The surface in question belongs to the regulator of nucleoside diphosphate kinase from Pseudomonadota, where several strands, their neighbouring loops and a short piece of helix form one patch. The binder is an antibody Fv, numbered sequentially along each chain.

Target: MTRQPTLTIARPDVERLETLIARSDADLSALENEIARAQVVEPEDMPADVIGMNSTARFIDDVTGATHTFTLVFPQDADIAAGRISILAPVGSALLGLSVGQTIDWPGPAGRTLQLRVLAVTPQSTHSAS

Starting design: VH: QVQLQESGPGLVKPSETLSLTCTVSGFSHLFDYVHWVRQAPGKGLEWLGVIYTTYGKGYNTPFTSRLTISVDTSKNQFSLKLSSVTAADTAVYYCARFDFYGDGHWGQGTLVTVSS VL: EIVLTQSPDFQSVTPKEKVTITCRASQSADDNLHWYQQKPDQSPKLLIKHVSTLQSGIPSRFSGSGSGTDFTLTINSLEAEDAATYYCQQYDISRLTFGQGTKLEIK

Here is the predicted structure of the unmutated complex.
């Protein structure tokens, strides 16, 4: 049974995302709604197992056992060859705030829906002074 | 149901720009990654780059200064431009769609010869 | 980035014999290692995905094994139609990496 998960976002990321949305010509209402319902925390209170901006997440497809790794980034840092996915991409915005053990539905080939489970999150190291 | 077809000129002069188009049917803008791969005569497969609709792209390191990959979503067309070509760029060029499963759907390939 | 090194580059083999092709990755490929067959003037054809999953329509004489950095494609009881070039390939959606290829010829 899937309930709407609690989404947790660090306050500086919320502020930067709100600035990004306010300056964009694109319809970002889905991202706005996700941010509006998220639990906002200070960076030191951000759980290590929750996907945030500039964090790296590893997913598993439980059907095939295949794994995939992404880093969720702001648009100017996108580089798909390096696995960096823009927050503005539909799949990118769906990842924000998920934690280890949660799943995301991903449309797959031939009309199948993949359920990808978050295995691990590597937090952004830039939240610290070092 | 994904089908890919490469097209473009078969002959390009040295120092000019090689331009190819890949038309993709059954394309999903959200979930389709389109790659370009080439194969010089008698050689192995060489990855050139990838595009994820309008959300991102990336190039293999040797090509970052010469290669541009783009998409026209209104036509379901992907484009490759390789500038300043030499005879070493003579190859069969493939476009290929890959999904999260790693399933690759390849075009038939198109030979481009770089010659005066 | 990952580098895939195949062995051997070339092998001339007798029909009905067992053939083994290896692929070594410079760092762990997890289970995102796949095998392709390419015959002259054809696009590459997927044989095995995720190390060992045989694709539909591929004869059961083909098998794959390995993990981490060391992977093997095996052809049990080689047939003449198996003369081709074989590639290992790593895919992580952000890029493709190919081994240099192994060409098999039939004696």

Every structure and binding outcome here is computed, and none has been measured.

Q: The starting design has no reliably predicted position on the target. What does heavy-chain G58A, in CDR-H2, do?

A: Predicted affinity decreases. Alanine adds a methyl group and restricts the backbone, but neither design docks convincingly, so no contact explains the loss.

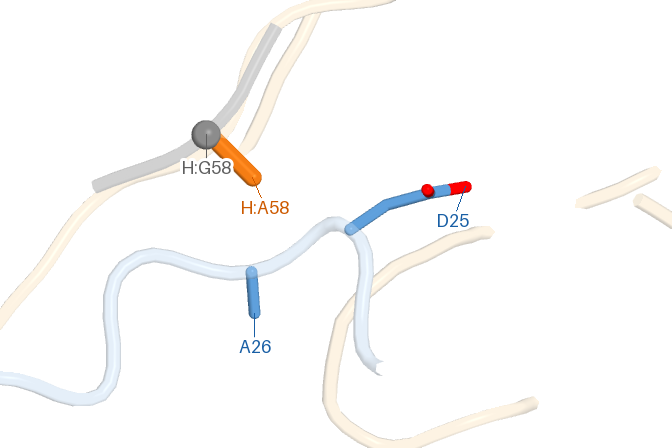
Heavy-chain G58A near target Asp25 and Ala26, with the old binder overlaid on the new pose, the old side chain gray, the new orange and target residues blue. Only one of the repeated predictions is pictured each time, with dashes for its possible hydrogen bonds; a bond that most other predictions lack is treated as absent in the text.

Q: How does the start respond to heavy-chain G56I in CDR-H2 with light-chain S94L in CDR-L3?

A: This mutant is predicted to bind worse. Two small residues become bulky and hydrophobic, yet the placement stays uncertain, and neither edit can be singled out.

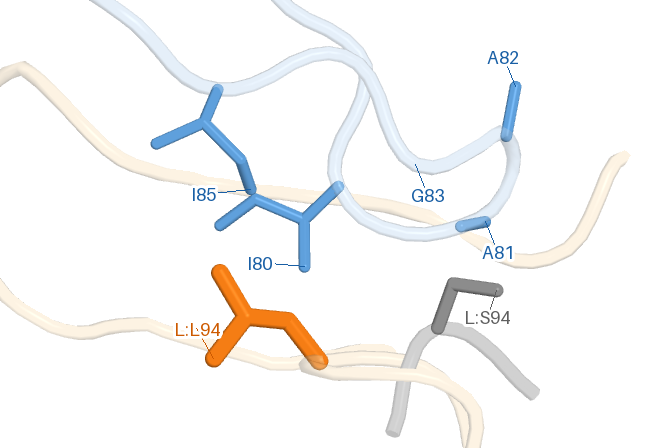
Light-chain S94L beside target Ile80, Ala81 and Ile85.

Q: What about heavy-chain V50W, in CDR-H2?

A: The edit is predicted to impair binding. A large indole may be hard to fit where valine sat, though there is no trustworthy pose to confirm this.

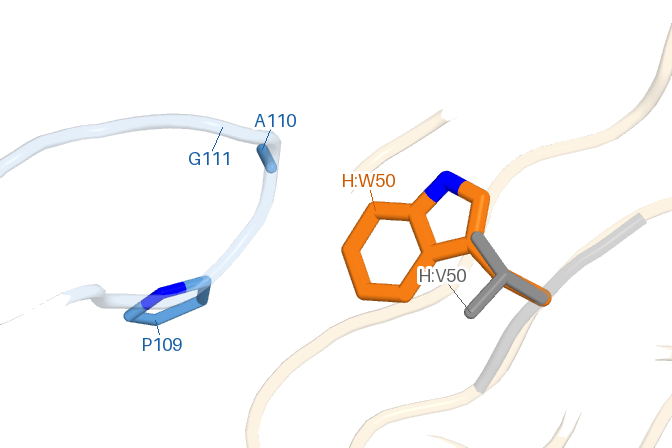
Heavy-chain V50W near target Pro109, Ala110 and Gly111, with the old binder overlaid on the new pose.

Q: Heavy-chain Y52R trades an aromatic ring in CDR-H2 for a flexible, positive side chain. What follows?

A: Predicted affinity decreases. The complex remains poorly defined, leaving the cause open.

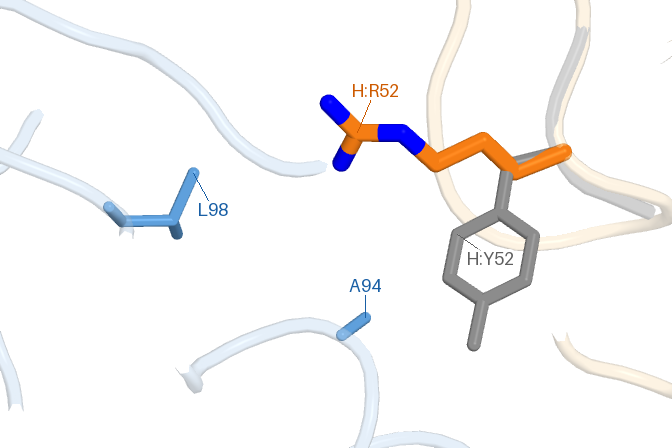
Heavy-chain Y52R near target Ala94 and Leu98, with the old binder overlaid on the new pose.

Q: What happens with heavy-chain Y55G in CDR-H2 and light-chain S94T in CDR-L3?

A: The pair is predicted to bind worse than the start. One edit removes a ring and the other adds a methyl group, but no dependable contacts show which matters.

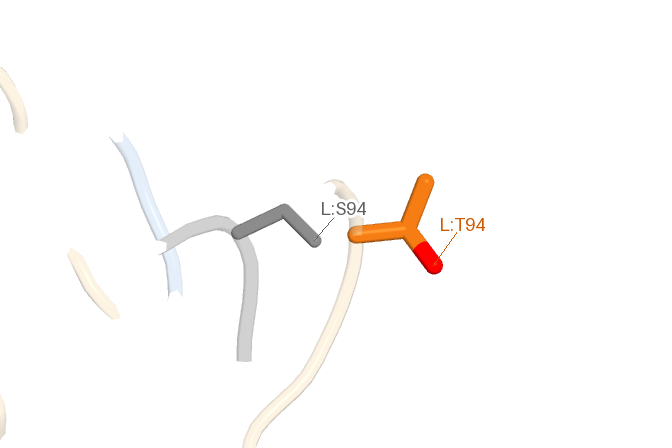
Light-chain S94T, with the old binder overlaid on the new pose and no target residue close enough to draw.

Q: How does an aromatic replacement in CDR-H2, heavy-chain G58Y, fare?

A: It is predicted to impair binding, so the start remains the best design so far. Docking is still unresolved. Since both small and large replacements lose, the loop may need glycine's flexibility.

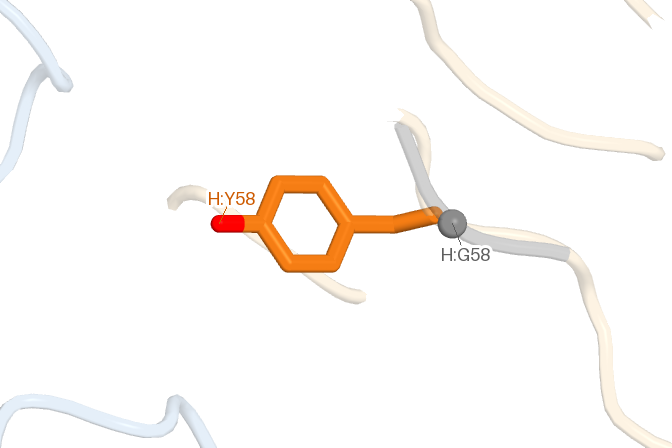
Heavy-chain G58Y, with the old binder overlaid on the new pose and no target residue within drawing range.

Q: What does heavy-chain F100L do in CDR-H3?

A: Predicted affinity increases, and the edit is carried forward. The Fv now takes a credible pose, with heavy-chain Leu100 against target His68, Trp106 and Leu114. Leucine is hydrophobic but smaller than phenylalanine, and may fit more easily among these strand residues.

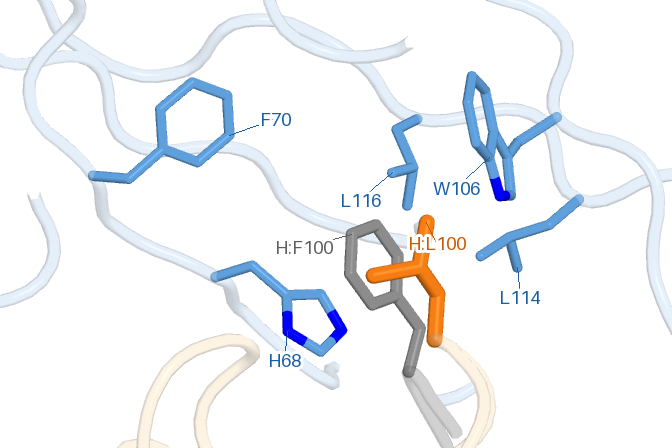
Heavy-chain F100L among target His68, Phe70, Trp106 and Leu114.

Q: On that background, what is the effect of light-chain D31N in CDR-L1?

A: Predicted affinity increases greatly, and this edit is also kept. Aspartate only grazes target Gly65, whereas asparagine rests against it and hydrogen-bonds to the backbone of target Thr64. An amide can donate a hydrogen bond that a carboxylate cannot, and it costs less to remove from water, which plausibly suits this uncharged spot. Elsewhere, heavy-chain Phe31 gains contact with target Pro109.

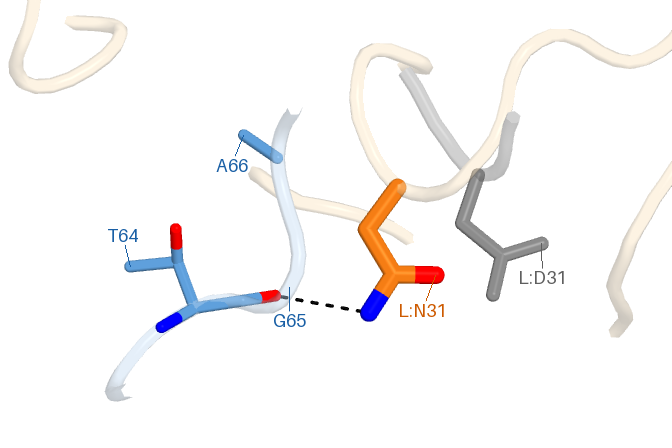
Light-chain D31N beside target Thr64, Gly65 and Ala66.

Q: What comes of combining heavy-chain L100N in CDR-H3 with light-chain D30E in CDR-L1?

A: The mutant is predicted to bind worse and is dropped. Light-chain Glu30 preserves aspartate's salt bridge to target Arg58 and hydrogen bond to target Thr67. Heavy-chain Asn100 still meets target Leu114 but loses target His68. A polar residue in a hydrophobic slot is the likelier cause, although the edits are not separated and other contacts shift too.

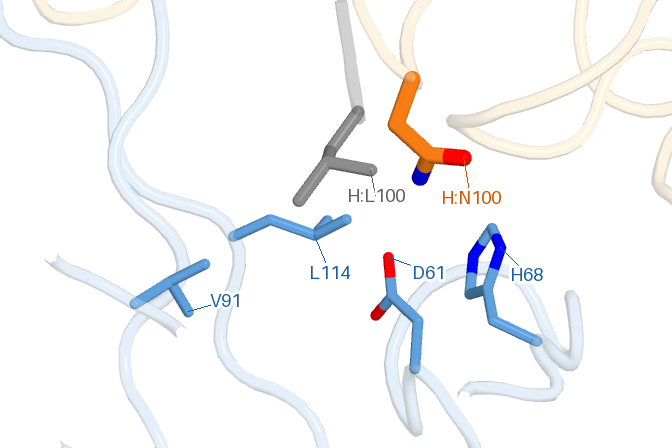
Heavy-chain L100N near target His68, Val91 and Leu114.

Q: How does heavy-chain H29E/Y55I, spanning CDR-H1 and CDR-H2, compare with the best design so far?

A: Predicted affinity decreases sharply. Neither residue at heavy-chain position 29 touches the target consistently. Heavy-chain Tyr55 lies against target Leu88, Ala89 and Pro90, whereas isoleucine meets target Ile80, Ile85 and Val91. The backbone hydrogen bond between heavy-chain Lys57 and target Ile80 also disappears. This suggests that CDR-H2 sits differently, though the added charge could contribute.

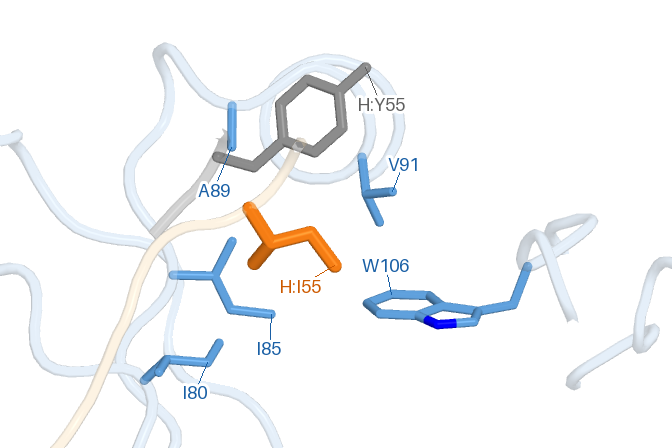
Heavy-chain Y55I near target Ile80, Ile85 and Val91, with the old binder overlaid on the new pose.

Q: What does light-chain I93L/S94A do in CDR-L3?

A: It is predicted to impair binding. Light-chain Leu93 keeps contact with target Phe70 and reaches target Ile85, but a backbone hydrogen bond to target His68 is lost. Light-chain Ala94 only brushes target Ile80, where serine sits snugly. Either loss could outweigh the added hydrophobic contact.

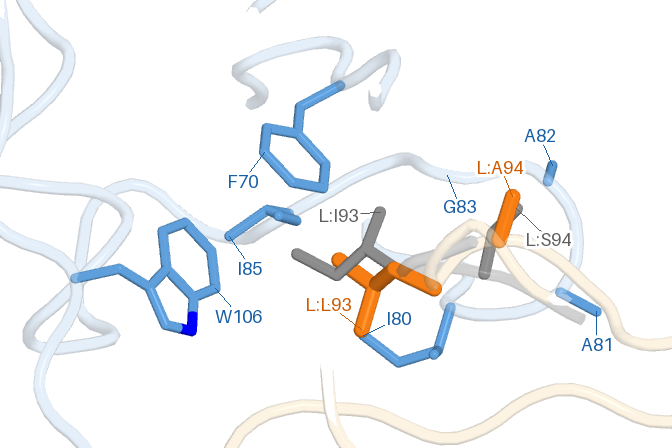
Light-chain I93L/S94A near target Phe70, Ile80 and Ile85.

Q: What if CDR-H2 receives heavy-chain Y55A alone?

A: The mutant is predicted to bind far worse, and it can no longer be placed reliably. A methyl group presumably cannot cover target Leu88, Ala89 and Pro90 as the ring does, which points to that ring as an anchor.

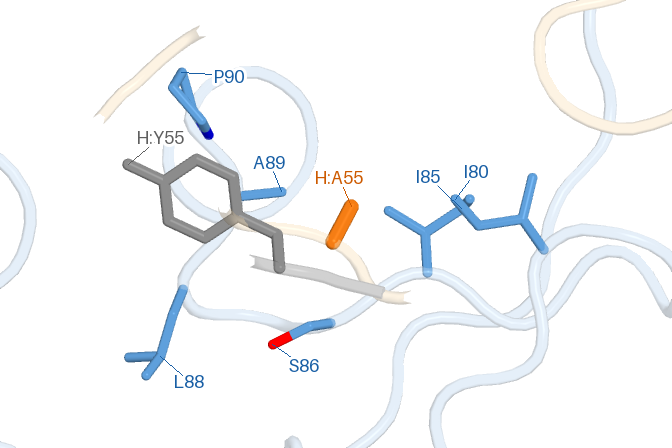
Heavy-chain Y55A overlaid on the earlier design's pose, near target Leu88, Ala89 and Pro90.

Q: And heavy-chain Y55F, at the same position?

A: Predicted affinity is about unchanged, and tyrosine stays. Phenylalanine covers the same target residues, while light-chain Asp92 gains a backbone hydrogen bond to target His68. Taken with the glycine, isoleucine and alanine mutants, this suggests that the ring matters and the hydroxyl is dispensable.

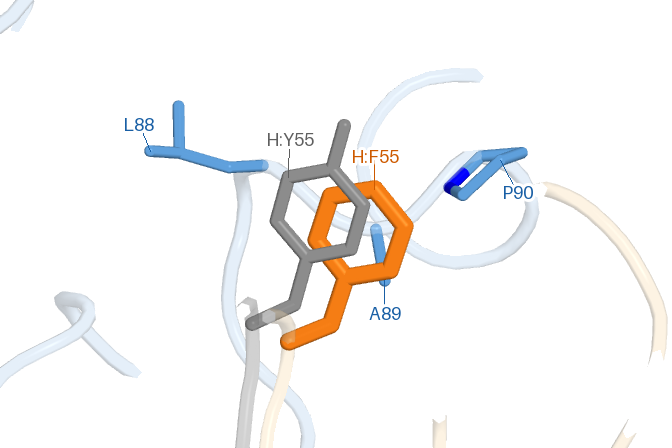
Heavy-chain Y55F beside target Leu88, Ala89 and Pro90.

Q: Heavy-chain F31Y/Y33F adds one hydroxyl to CDR-H1 and removes another. What results?

A: The pair is predicted to improve binding, and both edits are kept. Heavy-chain Tyr31 lies along target Trp106, Pro107, Gly108 and Pro109, just as phenylalanine does. Heavy-chain Phe33 gives up tyrosine's contact with target Ile80, while light-chain Asp92 gains a hydrogen bond to the backbone of target Thr69. The local contacts do not explain the gain, and neither edit alone can take credit.

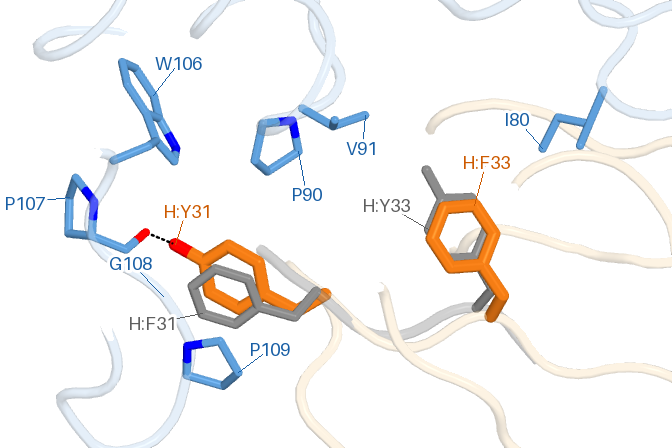
Heavy-chain F31Y/Y33F near target Ile80, Trp106 and Pro109.

Q: What does removing a CDR-H2 hydroxyl through heavy-chain Y52F do?

A: Predicted binding holds roughly steady, so tyrosine remains. Both rings touch target Ile80, and phenylalanine exchanges target Ala89 for Val91. One nonpolar contact apparently substitutes for another.

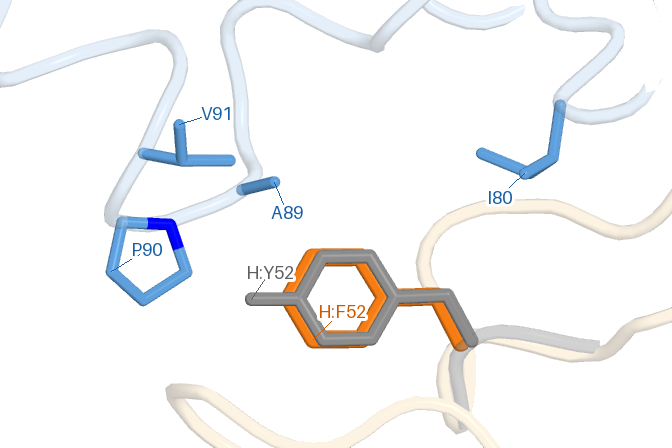
Heavy-chain Y52F near target Ile80, Ala89 and Val91.

Q: How does heavy-chain Y31D/Y52R, in CDR-H1 and CDR-H2, fare?

A: Predicted affinity decreases steeply, and no dependable pose remains. Charged residues replace the rings covering target Trp106 through Pro109 and target Ile80 and Ala89. These largely nonpolar surfaces probably offer little compensation for burying a charge, though each edit's share is unknown.

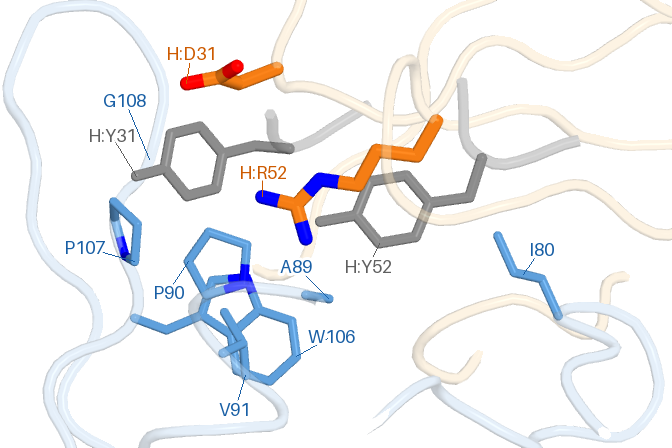
Heavy-chain Y31D/Y52R near target Ile80, Ala89, Trp106 and Pro107.

The best design overall carries heavy-chain F31Y/Y33F/F100L and light-chain D31N, and is predicted to bind far better than the start.

Final design: VH: QVQLQESGPGLVKPSETLSLTCTVSGFSHLYDFVHWVRQAPGKGLEWLGVIYTTYGKGYNTPFTSRLTISVDTSKNQFSLKLSSVTAADTAVYYCARFDLYGDGHWGQGTLVTVSS VL: EIVLTQSPDFQSVTPKEKVTITCRASQSADNNLHWYQQKPDQSPKLLIKHVSTLQSGIPSRFSGSGSGTDFTLTINSLEAEDAATYYCQQYDISRLTFGQGTKLEIK

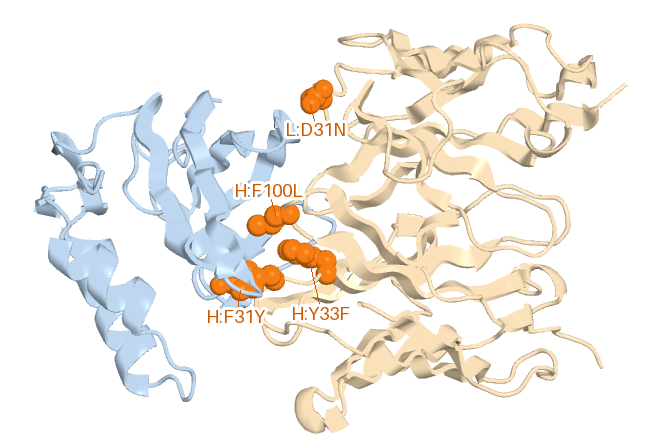
The final complex, with the target pale blue, the binder pale orange and side chains that differ from the start as orange spheres.

Against this target, the predictions favor aromatic rings at heavy-chain positions 31, 52 and 55, covering target Trp106 through Pro109, Ile80, and Leu88 through Pro90, respectively. Tyrosine and phenylalanine serve about equally at the latter two. They also favor leucine at heavy-chain position 100, against target Leu114, and a neutral amide at light-chain position 31, beside target Gly65.

Polar contacts complete the modelled interface, although their individual worth is untested. Light-chain Asp30 and heavy-chain Asp103 form salt bridges with target Arg58 and Arg112, respectively, and hydrogen bonds reach the target backbone at Thr67, Thr69, Ile80, Ala81 and Leu114.

The predictions argue against replacing the three rings with small, aliphatic or charged residues and, less conclusively, against a polar heavy-chain residue 100 or the paired edit of light-chain Ile93 and Ser94. Enlarging heavy-chain Val50 or Gly58 is also disfavored, though that evidence comes only from designs with uncertain poses.